The starting design is a 67-residue minibinder with two helices, set against the bacterial SsrA-binding protein. The first helix makes most of the contacts, laying phenylalanines on the target's strands and loops with charged residues on either side. The second helix rests on a neighbouring loop.

Target sequence: MAHGQPAPKATVTFATNHKARRDYDILETAEAGVELKGTEVKSIRQHRVTVDDSFARIDEGELFLYNMHVSPYAQGGRANVDPIRPRKLLLHRREIERLQGLLSQKRVTLVPLRLYQAHGLVKVELAVGRGRRQFEKRDRIRERESQRELDRTLRLRQKRG

Starting binder sequence: DEEFFRRFLQELEEQIDFFQFRLAAMVEEGASREEIAEKIRQFAEMIGRVFERWYRKWERRQRRRRQ

In silico complex, binder last:
């Protein structure tokens, strides 16, 4: 075993979303905990997890990660663990409320960038991303240009010259 | 029951919306027909699991109502 810096060992990465930074403009990130069953933790530690097709949403005031695939662990039995069950993400309530506001006001998506270990716990780096939907953006770009033109005119007529 | 069905439809809509976005991105990046077919196959399997999960939730609600 190579004796590397302690920091790389303290930040073990279990999965990376290889498509997130190509598909989204990342506006901000946050660290969240993940509520997991013991058998899922064992599978994740074996790197038997993917997040490439995952996204998060808020449902009834709680934050959930969808489509994260965790392969079954042999002792857990396949019938007792849905590999893609939604998993609750653990964030402070104030942060969940802030994210809810962003989701309501902007065309953004919550996507995981990576799943990793911090302080002995499984964490997800959750990103607020703006997707690249070309045909929807054409209509919205035209609408925003009109609004920006109006806003500039109103600002120029205020006391600031 | 309307709240139960609404939540199911919301999850389903978001799953479809996310998949449509991913498929469009793959096409723009020049993904092969084989890669696109495999993604569609994976999506079909995932949707089946979503339906199964909500069906099991519905069955539990019906058993509780009979008790």
């Amino acid at each position: 075993m190579a004796h590397g810096q302690p920091a790389p060992k303290a930040t073990v990465t279990f999965a990376t979303n290889h498509k997130a930074r190509r598909d989204y403009d990342i506006l901000e990130t946050a660290e969240a905990g993940v509520e997991l069953k013991g058998t899922e933790v064992k599978s994740i530690r074996q790197h038997r997890v993917t997040v490439d097709d995952s996204f998060a949403r808020i449902d009834e005031g709680e934050l959930f990660l969808y489509n994260m695939h965790v392969s079954p662990y042999a002792q857990g039995g396949r019938a007792n663990v849905d590999p893609i069950r939604p998993r609750k993400l653990l964030l402070h309530r104030r942060e969940i409320e802030r994210l809810q506001g962003l989701l309501s006001q902007k065309r953004v998506t919550l996507v995981p960038l990576r799943l990793y270990q911090a302080h002995g716990l499984v964490k997800v780096e959750l990103a607020v991303g703006r997707g690249r939907r070309q045909f929807e953006k054409r209509d919205r770009i035209r609408e925003r240009e009109s609004q920006r033109e109006l806003d500039r005119t109103l600002r120029l007529r205020q006391k600031r010259g | 029951d309307e709240e139960f069905f609404r939540r199911f439809l919301q999850e389903l809509e978001e799953q479809i919306d996310f998949f449509q976005f991913r498929l469009a991105a793959m096409v723009e990046e020049g993904a092969s027909r084989e890669e696109i077919a495999e993604k569609i196959r994976q999506f079909a399997e995932m949707i089946g699991r979503v339906f199964e999960r909500w069906y099991r939730k519905w069955e539990r609600r019906q058993r509780r109502r009979r008790q």

All structures and effects on binding here are computed predictions, not measurements. Each variant is built on and compared with the baseline, the best design up to that point.

## Positions 22 and 29

What does R22K/E29L do? Binder Arg22 touches target Lys19 and forms salt bridges with Asp23 and Asp53, while binder Glu29 pairs with the target's own Arg22.

The modelled interface deteriorates, so the starting design stays. The binder shifts, with Lys22 hydrogen-bonding to the backbone of target Asp52 and Leu29 resting against target Arg22. The lost salt bridges may be responsible, though the two substitutions cannot be separated here.

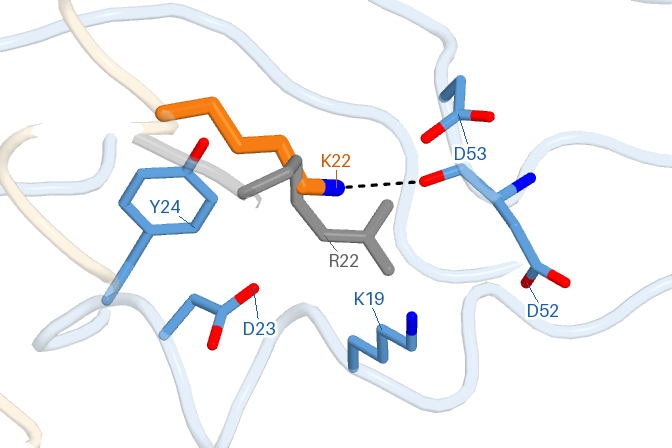
R22K near target Lys19, Asp23 and Asp53, with the old side chain gray, the new one orange and target residues blue. The close-ups each come from a single predicted structure, whose polar contacts are dashed; some don't hold up in repeat predictions, and the text doesn't count them.

## Position 18

Binder Phe18 lies against target Asp53 and Phe55. How does F18Y, which adds a hydroxyl, fare?

It is predicted to be very harmful and is dropped. No reliable binding arrangement emerges, perhaps because the site cannot accommodate a polar tip on the ring.

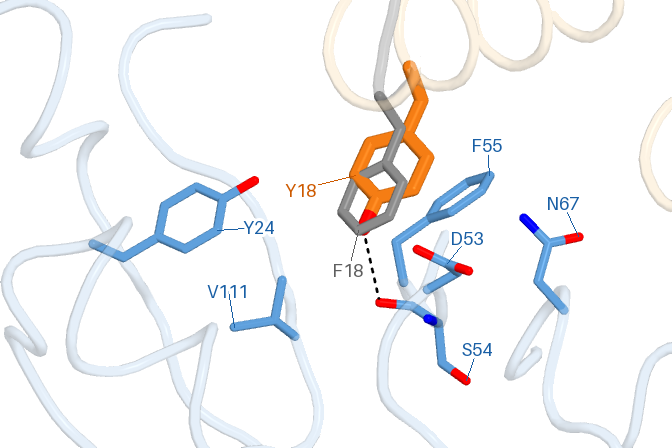
F18Y with target Asp53, Ser54, Phe55 and Val111.

## Position 46

What happens with M46I, where the second helix's methionine touches target Ile84?

The modelled interface improves, and this variant becomes the baseline. Ile46 contacts target Asn67 as well as Ile84, suggesting that a branched, less flexible side chain fits this spot better.

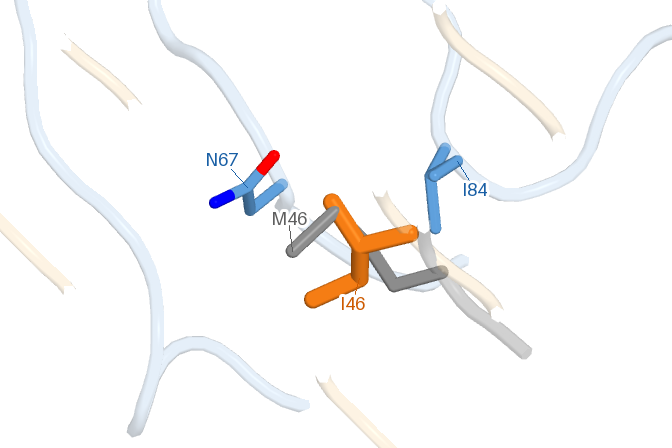
M46I beside target Asn67 and Ile84.

## Position 22

Binder Arg22 now bonds to the backbone of target Asp52 as well as pairing with Asp23 and Asp53. What follows from R22G?

The variant is expected to be a much weaker binder and is discarded. Gly22 makes no lasting contact, and the binder moves. Glycine probably costs twice, leaving the acidic patch without this partner and loosening the helix.

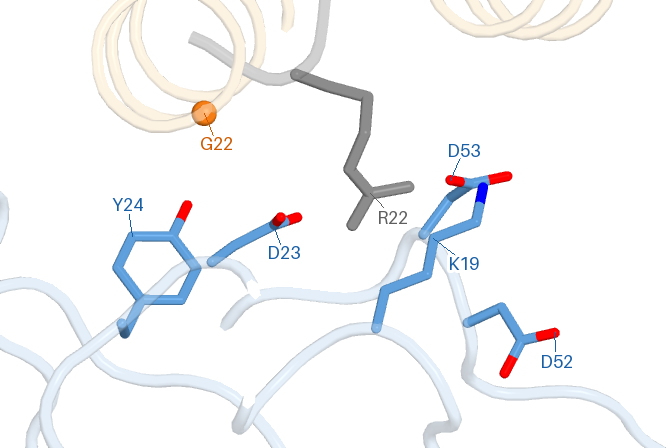
R22G with target Lys19, Asp23, Asp52 and Asp53.

## Position 25

Binder Ala25 only grazes target Asp23. What does the longer side chain of A25R bring?

It is predicted to be helpful and joins the baseline. Arg25 forms a salt bridge with target Asp23 and hydrogen-bonds to the backbone at target Arg22 and Arg132. Its reach and charge appear to engage polar groups that alanine leaves unused.

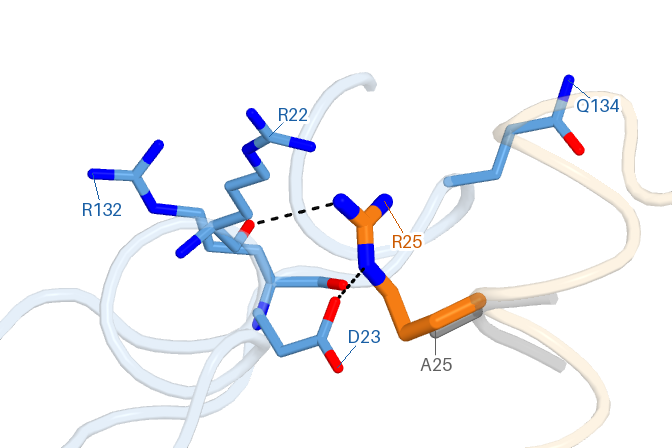
A25R among target Arg22, Asp23 and Arg132.

## Positions 11 and 21

How does E11P/F21Y fare? Binder Glu11 rests on target Tyr66, and binder Phe21 sits among target Asp23, Tyr24 and Gly131 through Arg133.

The modelled interface deteriorates sharply, and neither substitution is kept. The binder has no dependable placement. Proline may disrupt the helix, or the hydroxyl may crowd the ring's site, but this pair cannot tell us which.

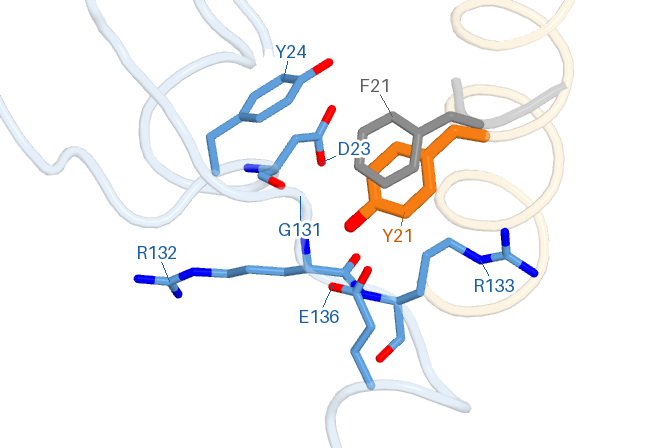
F21Y near target Asp23, Tyr24 and Arg133, with the variant laid onto the earlier design's pose.

## Position 14

Binder Glu14 forms a salt bridge with target Arg57. Does shortening it through E14D matter?

The change is predicted to be harmless, with no clear gain, so the baseline stands. Asp14 keeps the bridge and touches target Phe55, suggesting that either acid can reach.

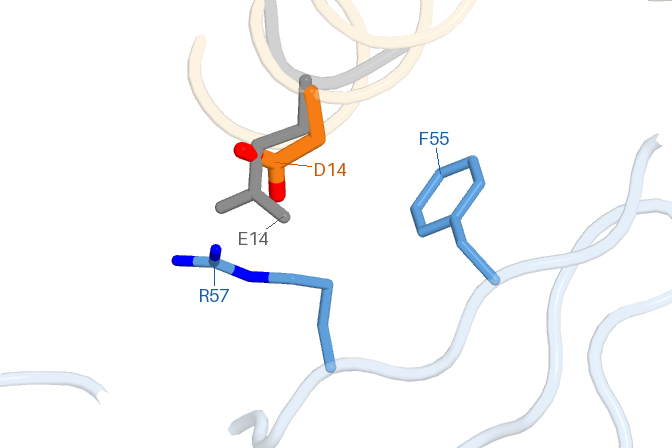
E14D beside target Phe55 and Arg57.

## Positions 24 and 25

What about A24D/R25W? Binder Ala24 touches target Arg133, while binder Arg25 holds target Asp23 and nearby backbone.

The pair is predicted to be very harmful and is set aside. Asp24 finds no stable partner, and Trp25 lies on target Gly131 and Arg132. The binder shifts, and its Phe21 loses target Asp23 and Arg133. Trading polar bonds for a bulky ring is a plausible cause, although Asp24 may contribute.

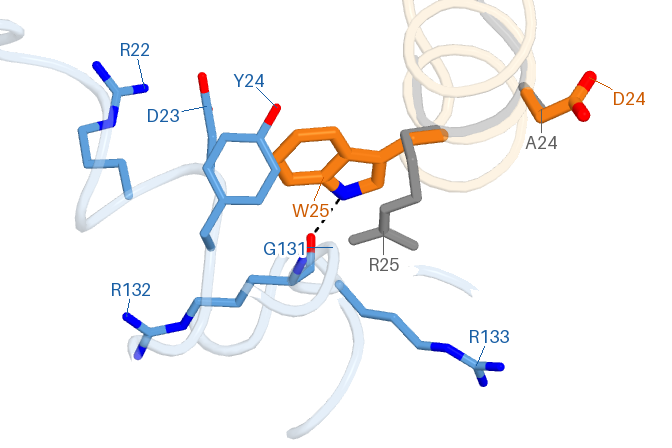
A24D/R25W near target Asp23, Gly131, Arg132 and Arg133, with the old binder laid onto the new pose.

## Position 21

Binder Phe21 bridges target Asp23, Tyr24 and the stretch from Gly131 to Arg133. What is the effect of F21Q?

A much weaker binder is expected, so phenylalanine stays. Gln21 merely brushes target Tyr24. Although the surroundings are largely polar, they seem to need a broad, flat ring to lie against.

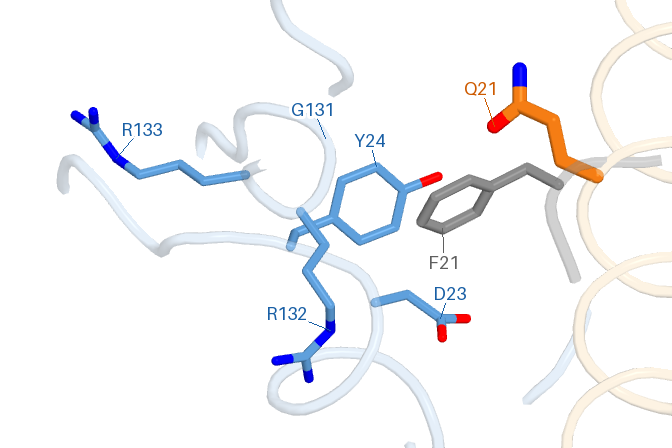
F21Q with target Asp23, Tyr24, Gly131 and Arg133.

## Position 28

What does E28D do, given that binder Glu28 pairs with target Arg133 and bonds to the backbone of Gln134?

The modelled interface is about as good as before, and the baseline holds. The shorter Asp28 keeps neither contact, so these interactions at the edge probably contribute little.

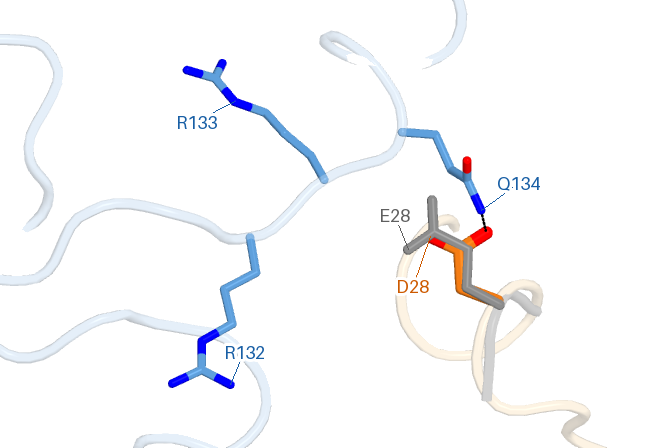
E28D near target Arg133 and Gln134.

## Position 49

Binder Arg49 pairs with target Asp82 and lies along Pro83 and Ile84. How does R49F compare?

It is predicted to be harmless but no better, and is not adopted. Phe49 still covers target Pro83 and Ile84, while binder Arg53 picks up Asp82, which may offset the lost salt bridge.

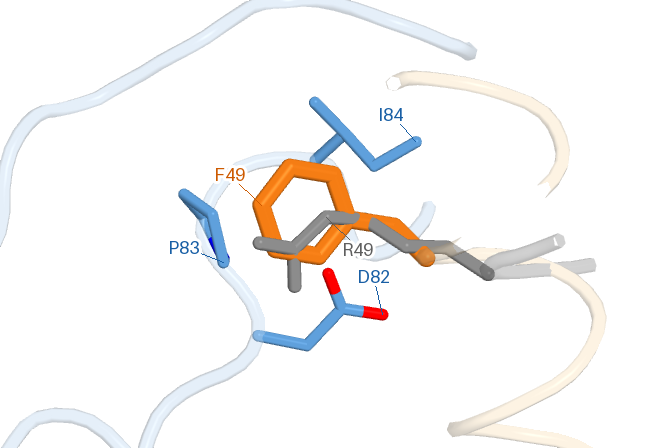
R49F against target Asp82, Pro83 and Ile84.

## Positions 7 and 22

What comes of R7Y/R22K? Binder Arg7 pairs with target Asp59 and Glu60, and binder Arg22 with target Asp23 and Asp53.

Predicted binding is essentially unchanged, and both arginines stay. Tyr7 hydrogen-bonds to target Glu60, while Lys22 bonds to the backbone of target Asp52 and keeps the Asp53 bridge. Lysine may be tolerated here, unlike in R22K/E29L, because that bridge survives and binder Arg25 now serves Asp23.

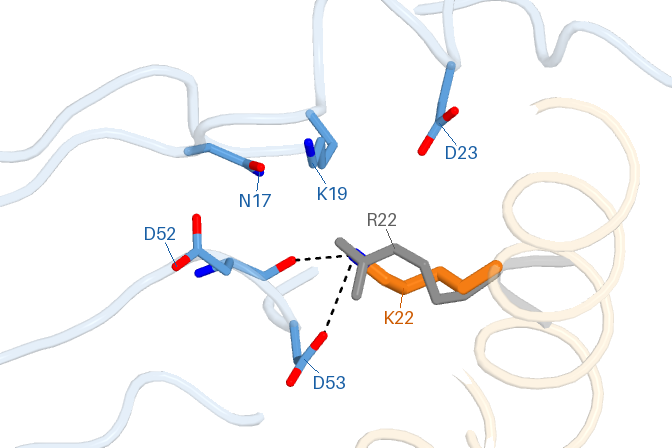
R22K with target Lys19, Asp23, Asp52 and Asp53.

## Position 46

Binder Ile46 touches target Asn67 and Ile84. Does I46V, one carbon smaller, make a difference?

The modelled interface holds steady, and isoleucine is retained. Val46 keeps target Ile84 but loses Asn67, hinting that compact branching counts for more than that extra contact.

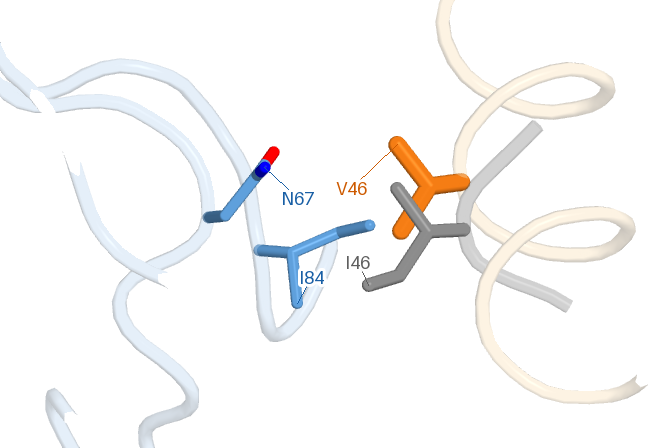
I46V beside target Asn67 and Ile84.

## Position 37

What does A37M do at a second-helix position with no regular target contact?

It is predicted to be harmless, without benefit, and is left out. Met37 does not engage the target either, which likely explains the indifference.

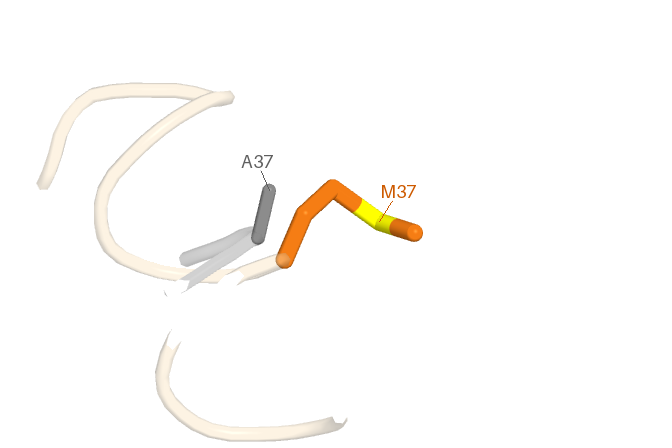
A37M, with no target residue close enough to be drawn.

## Positions 10 and 14

Binder Gln10 skims target Arg57, and binder Glu14 forms a salt bridge with it. How does Q10A/E14D turn out?

This variant is expected to be a stronger binder and becomes the baseline. Ala10 still only skims target Arg57, Asp14 keeps the bridge and adds Phe55, and binder Phe18 gains target Ser54. Since E14D alone was neutral, the gain points to Q10A or the combination. Alanine may steady the helix, but the contacts offer no clear explanation.

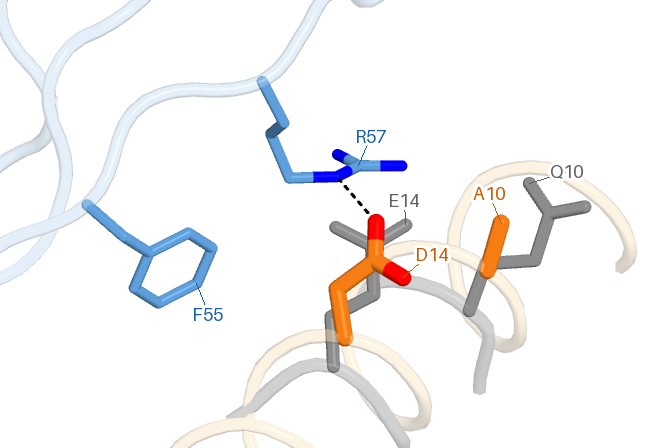
Q10A/E14D near target Phe55 and Arg57.

## Position 24

What happens when A24H enlarges the binder alanine that touches target Arg133?

The prediction barely moves, so alanine remains. His24 makes no consistent contact, and binder Glu28 loses its bond to target Gln134. Neither loss appears important.

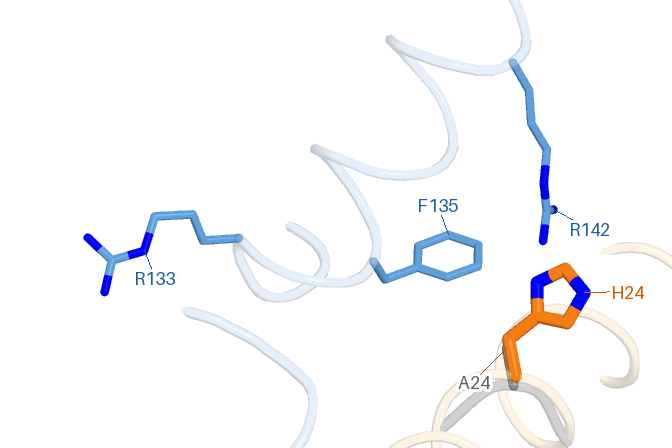
A24H near target Arg133, Phe135 and Arg142.

## Position 7

Binder Arg7 forms salt bridges with target Asp59 and Glu60. What results from removing its charge with R7N?

The substitution is predicted to be harmless, though not helpful enough to keep. Asn7 hardly reaches target Glu60. As with Tyr7, this suggests the bridges are dispensable, perhaps because water competes for them.

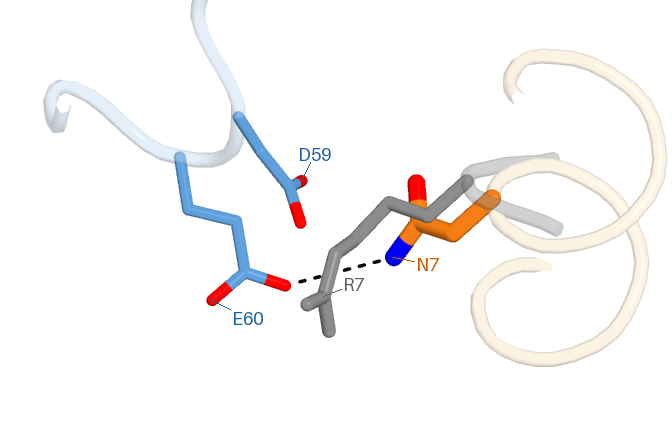
R7N beside target Asp59 and Glu60.

## Position 29

In this baseline, binder Glu29 leans on target Arg22 without a salt bridge. What does E29L do alone?

The modelled interface neither improves nor deteriorates appreciably, and the baseline stays. Leu29 makes the same contact, so an acid seems unnecessary in this setting.

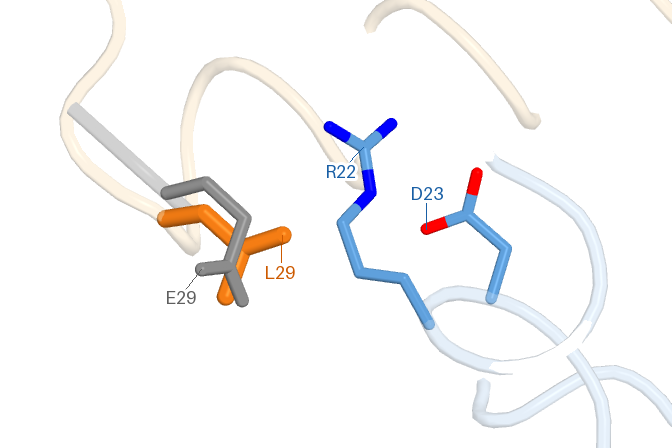
E29L near target Arg22 and Asp23.

## The resulting design

The best design carries Q10A/E14D/A25R/M46I. Its interface is predicted with confidence, and it is expected to be a much stronger binder than the starting design.

Final binder sequence: DEEFFRRFLAELEDQIDFFQFRLARMVEEGASREEIAEKIRQFAEIIGRVFERWYRKWERRQRRRRQ

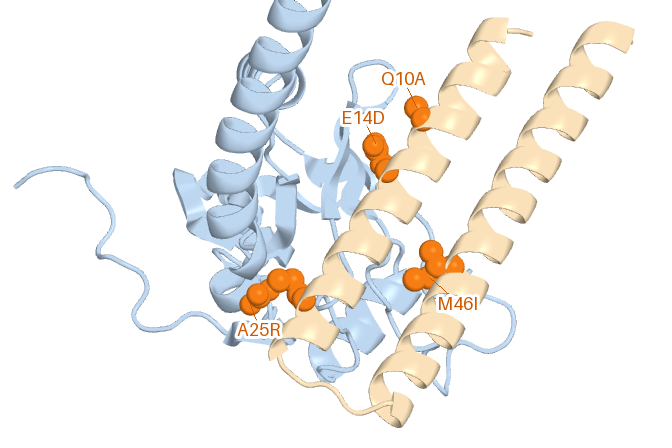
The whole final complex, with the target pale blue, the binder pale orange and side chains that differ from the start as orange spheres.

## What the target wants

The predictions favor two phenylalanines on the binder's first helix: Phe18 on target Asp53 through Phe55, and Phe21 between target Tyr24 and Gly131 through Arg133. Positive side chains at binder positions 22 and 25, with arginine the safest choice, meet target Asp53, Asp23 and nearby backbone. An acid at binder position 14 suits target Arg57, with Ala10 and Asp14 favored as a pair, and a branched hydrophobic residue at 46 suits target Ile84.

Binder positions 7, 28, 29, 37 and 49 tolerate the replacements tried, at least singly, and 24 accepts histidine. The predictions argue against tyrosine at 18, glutamine at 21 and glycine at 22, and against E11P/F21Y and A24D/R25W, where the blame within each pair is unresolved.